A binder for this site on the flagellar protein FliS, from Paracoccaceae, has to cover aromatic and aliphatic side chains spread over several helices while accommodating the charged residues among them. The starting design is a 78-residue minibinder that meets this surface with three helices and their adjoining loops. All structures and binding effects described here come from computation, not from experiment.

Target sequence: MNANAAISSYTEIQNQTRSDEDTGFNVVSTALNKLEKSLDLLQTSTNSLEREKAFQASLLTLYFLQKSLDFKSQGDLAISLFRLYEFCRIKVIENGINGSNDNHEIKKCHFFIKEILLAWELSRDK

Starting binder: ERGKARRLILAAMYPPSVGVGFFLAGGSSSSSSSSDSESDEKRRELAEEVSDNASSEEYALQWFRDTKKMMKSIFDSQ

Modelled complex:
Amino acid sequence: MNANAAISSYTEIQNQTRSDEDTGFNVVSTALNKLEKSLDLLQTSTNSLEREKAFQASLLTLYFLQKSLDFKSQGDLAISLFRLYEFCRIKVIENGINGSNDNHEIKKCHFFIKEILLAWELSRDK
Amino acid sequence: ERGKARRLILAAMYPPSVGVGFFLAGGSSSSSSSSDSESDEKRRELAEEVSDNASSEEYALQWFRDTKKMMKSIFDSQ
Repeated sequence: MNANAAISSYTEIQNQTRSDEDTGFNVVSTALNKLEKSLDLLQTSTNSLEREKAFQASLLTLYFLQKSLDFKSQGDLAISLFRLYEFCRIKVIENGINGSNDNHEIKKCHFFIKEILLAWELSRDK
Repeated sequence: ERGKARRLILAAMYPPSVGVGFFLAGGSSSSSSSSDSESDEKRRELAEEVSDNASSEEYALQWFRDTKKMMKSIFDSQ
């Protein structure tokens, strides 16, 4: 009699827990993908409006990623990520909107973010 | 367990106080329920460090390598 109710309760609890973790992972994945795409457009777009939008998206997304870091639970990783994001933010500010399409600093930032995104996505399947 | 490494990395990169609506709405959330003053001071210290050294390609590469190494280490531990 009570076995079916107990099973339903366990399943509901487990689904809620997985949903919370999946939501957080998807938020970071979305932010990293948006940042990667925006940095790519800064390098490759010849449309000034598109470049301006990509510049704004890059800075907003970097701000979000930096504000979301938790230095208490995994402080060394959070510190390391903050440094990398801040480097990218500085280079986007210096070179992003009025720089040339062949700007090596933006290309370097784009490479770093792509590699972080790849590492992040690999963590999902393990 | 598989999800343990994912939770550790996620905890570093996305604390539960930051909601999906914050990101989708363009980051206008003003939530500050965690240890904001200590974290803000740390962010300011790190930003100054990076600003002072951002012209050095060696530091940028080191920061990148350290980040990848830590993510792999957490991922590979159990």

Each step applies one or two swaps to the reference, meaning the best design so far, and is compared with it. Target residues are always marked as belonging to the target or FliS; all others are the binder's.

## Step 1: position 19

With serine in place of Gly19, predicted binding is about the same. Neither residue makes a lasting contact from this loop position, so the added hydroxyl appears to have no partner. The starting design remains the reference.

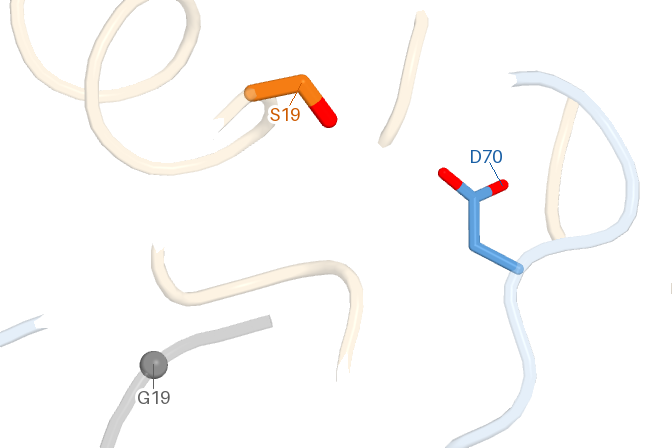
Serine (orange, new) in place of Gly19 (gray, old, overlaid on the new pose), with target Asp70 in blue. In every panel, a dashed line is a polar contact in that particular model; the text goes by what most predictions agree on, which may be fewer bonds.

## Step 2: positions 18 and 50

Serine in place of Val18, together with asparagine in place of Val50, weakens predicted binding. In the loop, Val18 rests against target Phe64 and Ser68, and serine gives up both. In helix 2, Val50 touches target Arg83, Glu86 and Phe87, whereas asparagine keeps only the arginine. Lost nonpolar packing is a likely cause, though either swap could be responsible. Neither is kept.

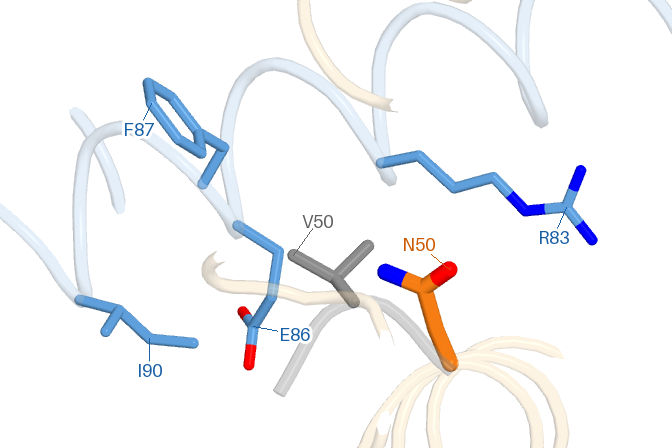
Asparagine in place of Val50, with target Arg83, Glu86, Phe87 and Ile90.

## Step 3: positions 23 and 46

A design with leucine in place of Phe23 and methionine in place of Leu46 is predicted to bind worse. The smaller loop residue no longer reaches target Thr30. In helix 2, methionine still lies against target Phe71, Ile79 and Phe82 but loses target Arg83. Both swaps preserve hydrophobicity, which suggests that shape matters at one or both positions. The reference is unchanged.

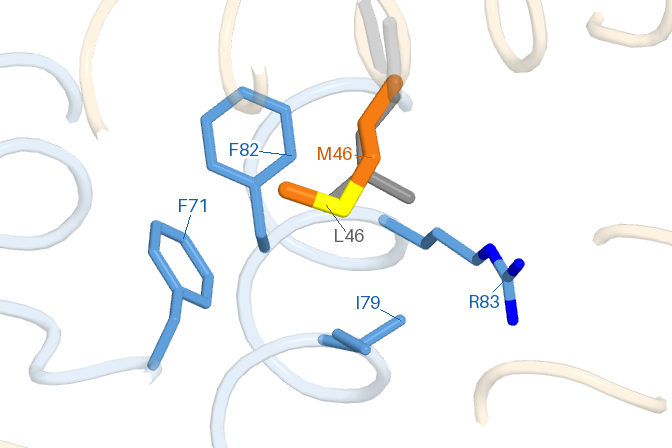
Methionine in place of Leu46, with target Phe71, Ile79, Phe82 and Arg83.

## Step 4: position 14

Glycine in place of Tyr14 leaves predicted binding essentially unchanged. The tyrosine, just after helix 1, covers target Gly24, Val27, Val28 and Phe64. Glycine loses this packing but forms a backbone-to-backbone hydrogen bond with target Ser68, and Phe23 picks up target Thr61. These gains may offset the loss, or the ring may contribute little. The reference keeps Tyr14.

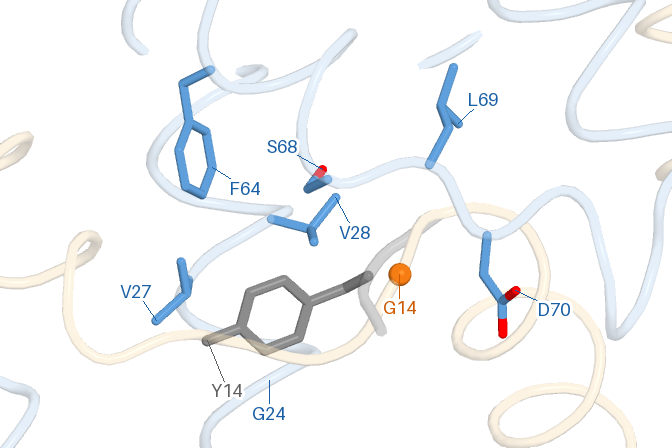
Glycine in place of Tyr14, with target residues including Gly24, Val27, Val28, Phe64 and Ser68.

## Step 5: positions 43 and 68

With tyrosine in place of Arg43 and proline in place of Lys68, predicted binding is far weaker. In the reference, Arg43 of helix 2 lies against target Phe71 and Phe82, while Lys68 of helix 3 forms a salt bridge with target Glu115. The variant cannot be placed reliably on FliS, so its contacts are unknown. Proline cannot form that bridge and tends to break helices, making it a plausible cause, but the tyrosine may also contribute. Both are dropped.

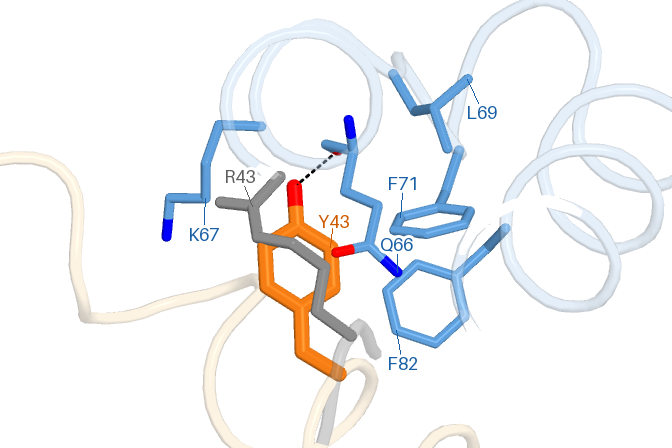
Tyrosine in place of Arg43, with target Gln66, Lys67, Leu69, Phe71 and Phe82.

## Step 6: positions 61 and 75

Methionine in place of Leu61 and glycine in place of Phe75 give a design predicted to bind about as well as the reference. Both sit in helix 3. Methionine preserves the contact with target Phe112, while glycine loses the ring's contacts with target Ser123 and Lys126. The ring seems dispensable, unless the methionine compensates. Neither swap is adopted.

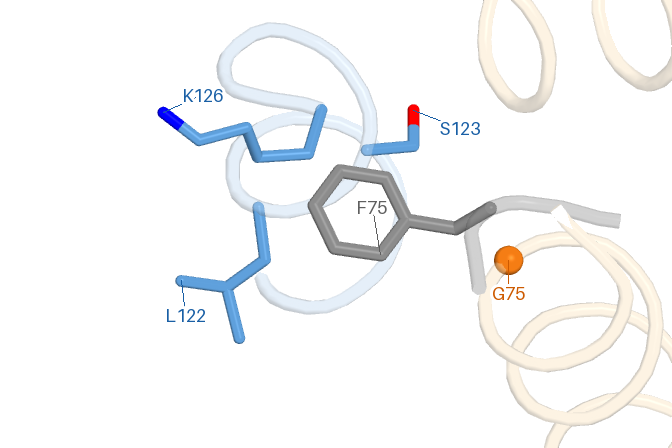
Glycine in place of Phe75, with target Leu122, Ser123 and Lys126.

## Step 7: positions 14 and 75

With methionine in place of Tyr14 and glutamine in place of Phe75, the binder is predicted to bind more tightly. Flexible, nonpolar Met14 keeps the contacts with target Val27, Val28 and Phe64. Gln75 trades ring packing for hydrogen bonds to target Ser123 and the backbone of target Ala119. Either a better hydrophobic fit or the new bonds could explain the gain. This design becomes the reference.

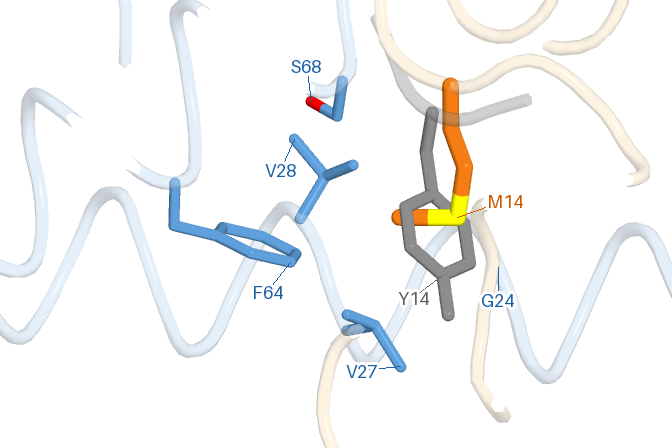
Methionine in place of Tyr14, with target Gly24, Val27, Val28, Phe64 and Ser68.

## Step 8: position 43

Isoleucine in place of Arg43 makes predicted binding weaker. Arginine touches target Lys67, so removing its charge might be expected to relieve repulsion. Isoleucine retains target Phe71 and Phe82 but loses the lysine contact. Nearby, Asp40 loses its salt bridge to that lysine, and Lys42 leaves target Phe71. A short, branched side chain may support this neighborhood less well. Arg43 stays.

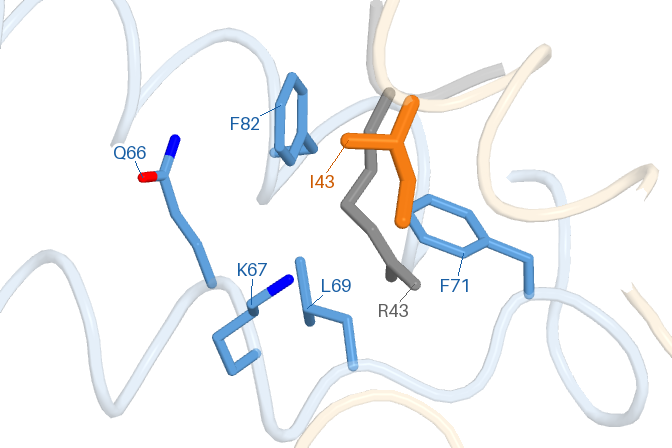
Isoleucine in place of Arg43, with target Gln66, Lys67, Leu69, Phe71 and Phe82.

## Step 9: position 43

Given glutamine in place of Arg43, the design is predicted to bind more weakly. Glutamine stays against target Phe71 and Phe82 and adds hydrogen bonds to target Lys67 and the backbone of target Gln66, so the contacts do not explain the decline. Together with the isoleucine result, it suggests that length or positive charge is useful here. The swap is set aside.

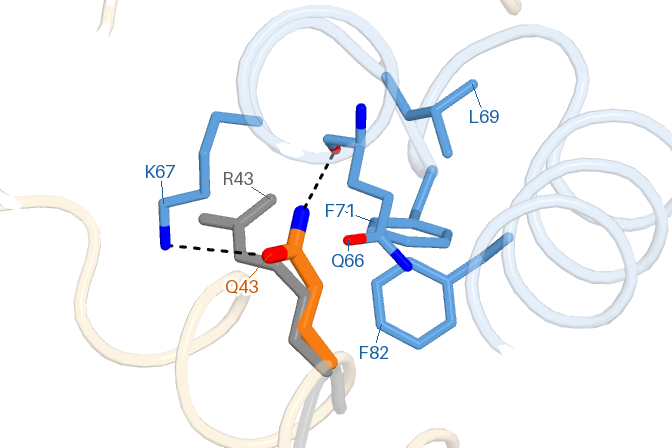
Glutamine in place of Arg43, with target Gln66, Lys67, Leu69, Phe71 and Phe82.

## Step 10: position 55

With leucine in place of Ser55, predicted binding is much weaker. Serine, in the loop before helix 3, only grazes target Lys91, and leucine finds no lasting partner. Further along, Thr67 loses a hydrogen bond to target Ser80 while Trp63 gains one. These small shifts hardly account for so large an effect. Serine often caps the start of a helix, so its role may be structural. The reference keeps it.

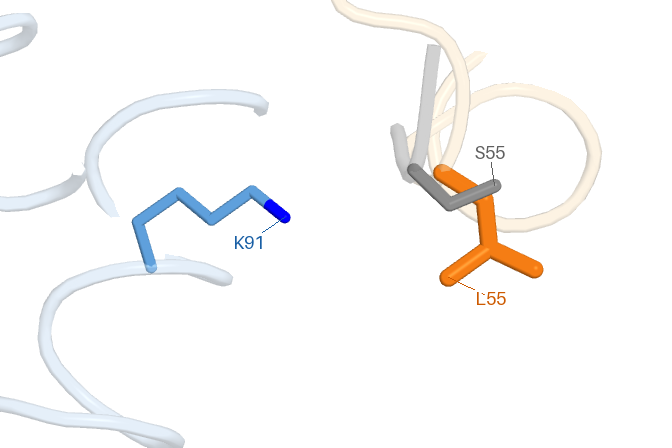
Leucine in place of Ser55, with target Lys91.

## Step 11: positions 24 and 75

The variant with isoleucine in place of Leu24 and glutamate in place of Gln75 is predicted to bind worse. Ile24 gives the loop a new contact with target Thr30. Glu75 touches target Lys126 but loses the hydrogen bonds to target Ala119 and Ser123. Unlike an amide, a carboxylate cannot donate a hydrogen bond to a backbone carbonyl, which may matter, although the swaps are not tested separately. Neither is retained.

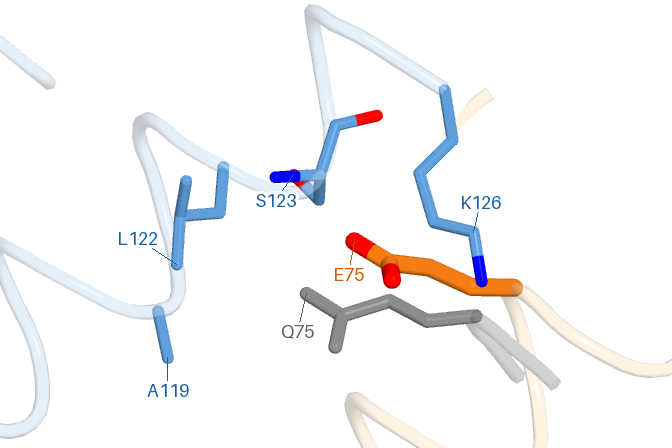
Glutamate in place of Gln75, with target Ala119, Leu122, Ser123 and Lys126.

## Step 12: positions 10 and 46

Tyrosine in place of Leu10 and phenylalanine in place of Leu46 together make predicted binding far weaker. In helix 1, Leu10 fits against target Gly24 and Trp120. Tyrosine keeps the tryptophan but shifts to target Glu21 and Phe25, and Met14 loses target Val27 and Val28. Phe46 has the same partners as the leucine, while Lys42 loses target Ile79. One or both rings may be crowding their neighbors off the surface. Both leucines stay.

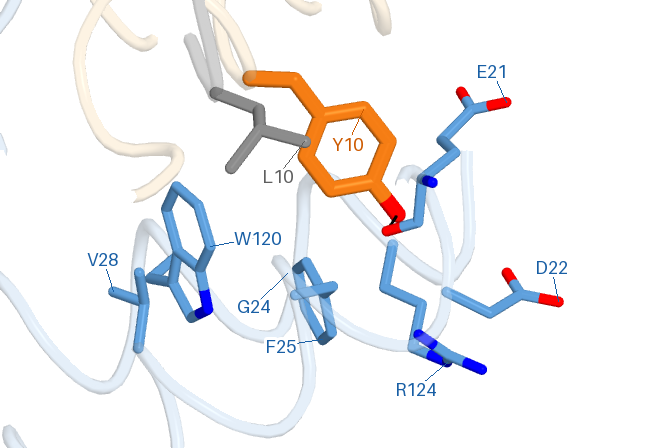
Tyrosine in place of Leu10, with target residues including Glu21, Gly24, Phe25, Val28 and Trp120.

## Step 13: position 75

With isoleucine in place of Gln75, predicted binding is stronger. The glutamine's hydrogen bonds give way to packing against target Ser123 and Lys126, and Lys4 and Ala5 in helix 1 gain backbone hydrogen bonds to that lysine. A compact nonpolar side chain may help settle the end of the FliS chain against the binder, while the lost bonds may have offered little over bonds to water. Ile75 joins the reference.

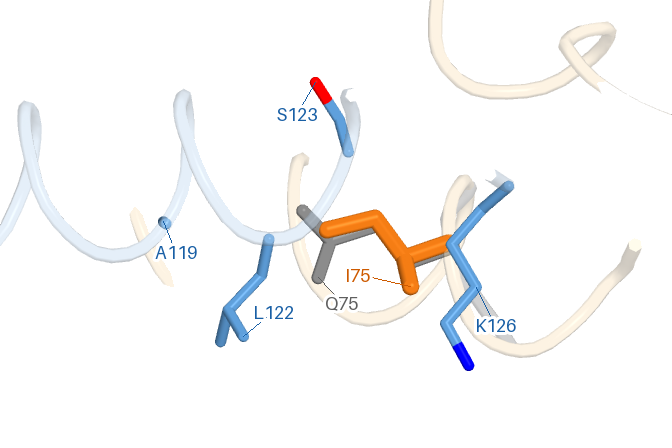
Isoleucine in place of Gln75, with target Ala119, Leu122, Ser123 and Lys126.

## Step 14: positions 13 and 43

Phenylalanine in place of Met13 and lysine in place of Arg43 yield a design predicted to bind better. At the end of helix 1, Met13 sits among target Val28, Leu81 and Trp120. The ring keeps these and also reaches target Leu32 and Ile116, apparently filling the hydrophobic pocket more fully. Lys43 holds on to target Phe71 and Phe82, with its charge no longer close to target Lys67, though Asp40 loses its salt bridge there. The two contributions cannot be separated, and both swaps enter the reference.

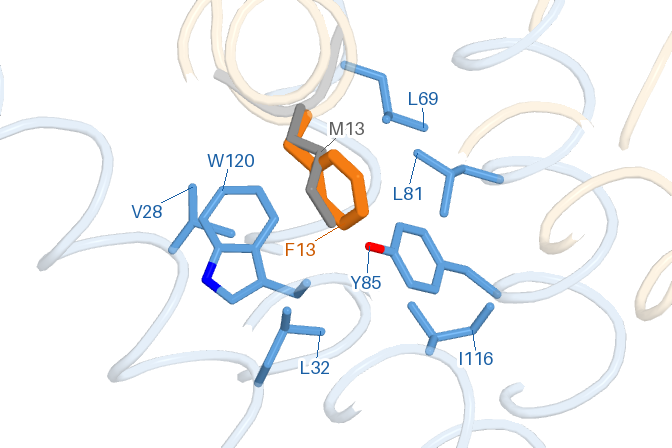
Phenylalanine in place of Met13, with target residues including Val28, Leu32, Leu81, Ile116 and Trp120.

## Step 15: positions 32 and 57

With glutamate in place of Ser32 and aspartate in place of Glu57, predicted binding holds about level. Loop position 32 engages FliS in neither form. In helix 3, Glu57 only brushes target Lys108, whereas aspartate forms a salt bridge with it but also lies near target Glu105. Attraction and repulsion may cancel. The reference stands.

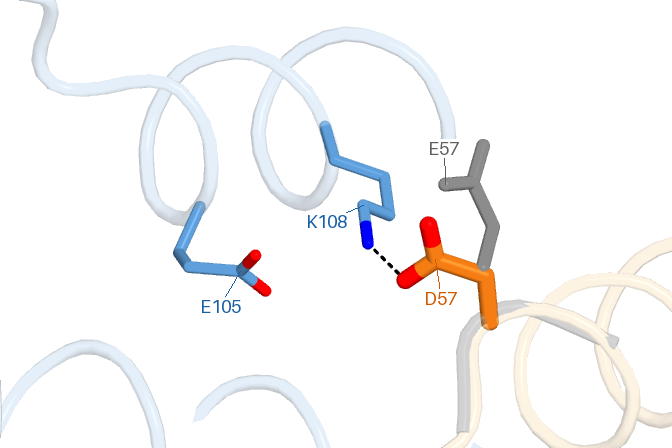
Aspartate in place of Glu57, with target Glu105 and Lys108.

## Step 16: positions 2 and 24

Proline in place of Arg2 and tyrosine in place of Leu24 make little difference to predicted binding. Both residues at position 2 just skim target Lys126, and neither at position 24 settles against FliS. These loop side chains appear peripheral, and the swaps are not carried forward.

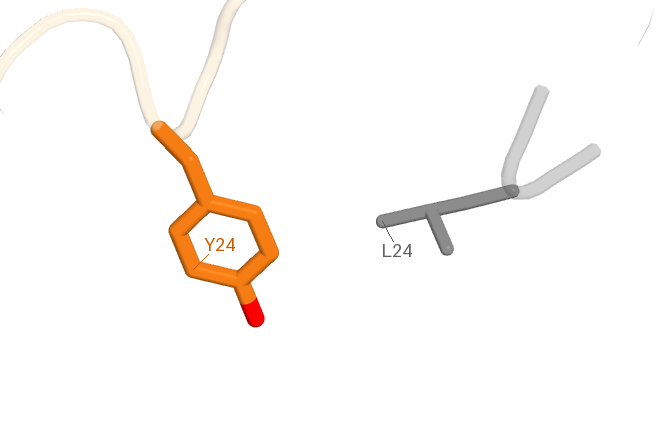
Tyrosine in place of Leu24, with the old binder overlaid on the new pose and no target residue near enough to draw.

## What FliS wants from a binder

The best design is the reference from step 14, carrying Phe13, Met14, Lys43 and Ile75. It is predicted to bind far more tightly than the start, and its interface is modelled with confidence.

Final binder: ERGKARRLILAAFMPPSVGVGFFLAGGSSSSSSSSDSESDEKKRELAEEVSDNASSEEYALQWFRDTKKMMKSIIDSQ

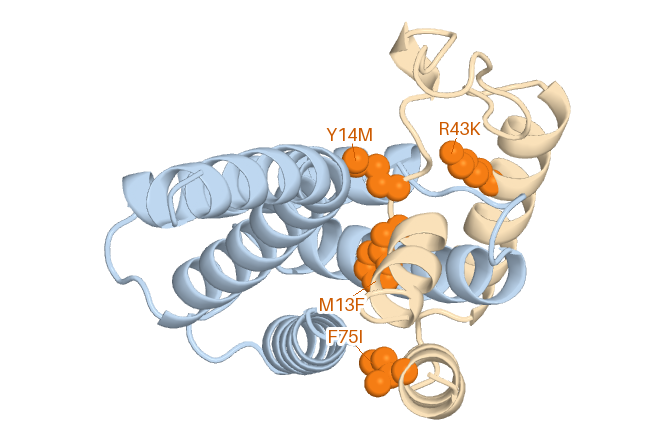
The final complex, with FliS pale blue, the binder pale orange and side chains that differ from the start as orange spheres.

The predictions favor closely fitted nonpolar side chains around target Val28 and Trp120: leucine at binder position 10, phenylalanine at 13 and methionine at 14. Along helix 2 they favor Leu46 and Val50 against the surface around target Phe82 and Phe87. These preferences all come from paired swaps, so each is tentative.

Single swaps give firmer guidance, favoring isoleucine over glutamine at 75, serine over leucine at 55, and arginine over isoleucine or glutamine at 43. With lysine there in the best design, position 43 seems to suit a long, positive side chain.

In helix 3, Trp63, Phe64, Met70 and Met71 supply nonpolar packing, and Thr67 hydrogen-bonds to target Ser80, although no step tests them. Arg6, Glu49 and Lys68 form salt bridges with target Asp22, Arg83 and Glu115, respectively.

The predictions argue most strongly against leucine at 55, rings at both 10 and 46, and tyrosine at 43 combined with proline at 68. They also disfavor making both 18 and 50 polar. An added hydrogen bond or salt bridge does not by itself ensure stronger predicted binding.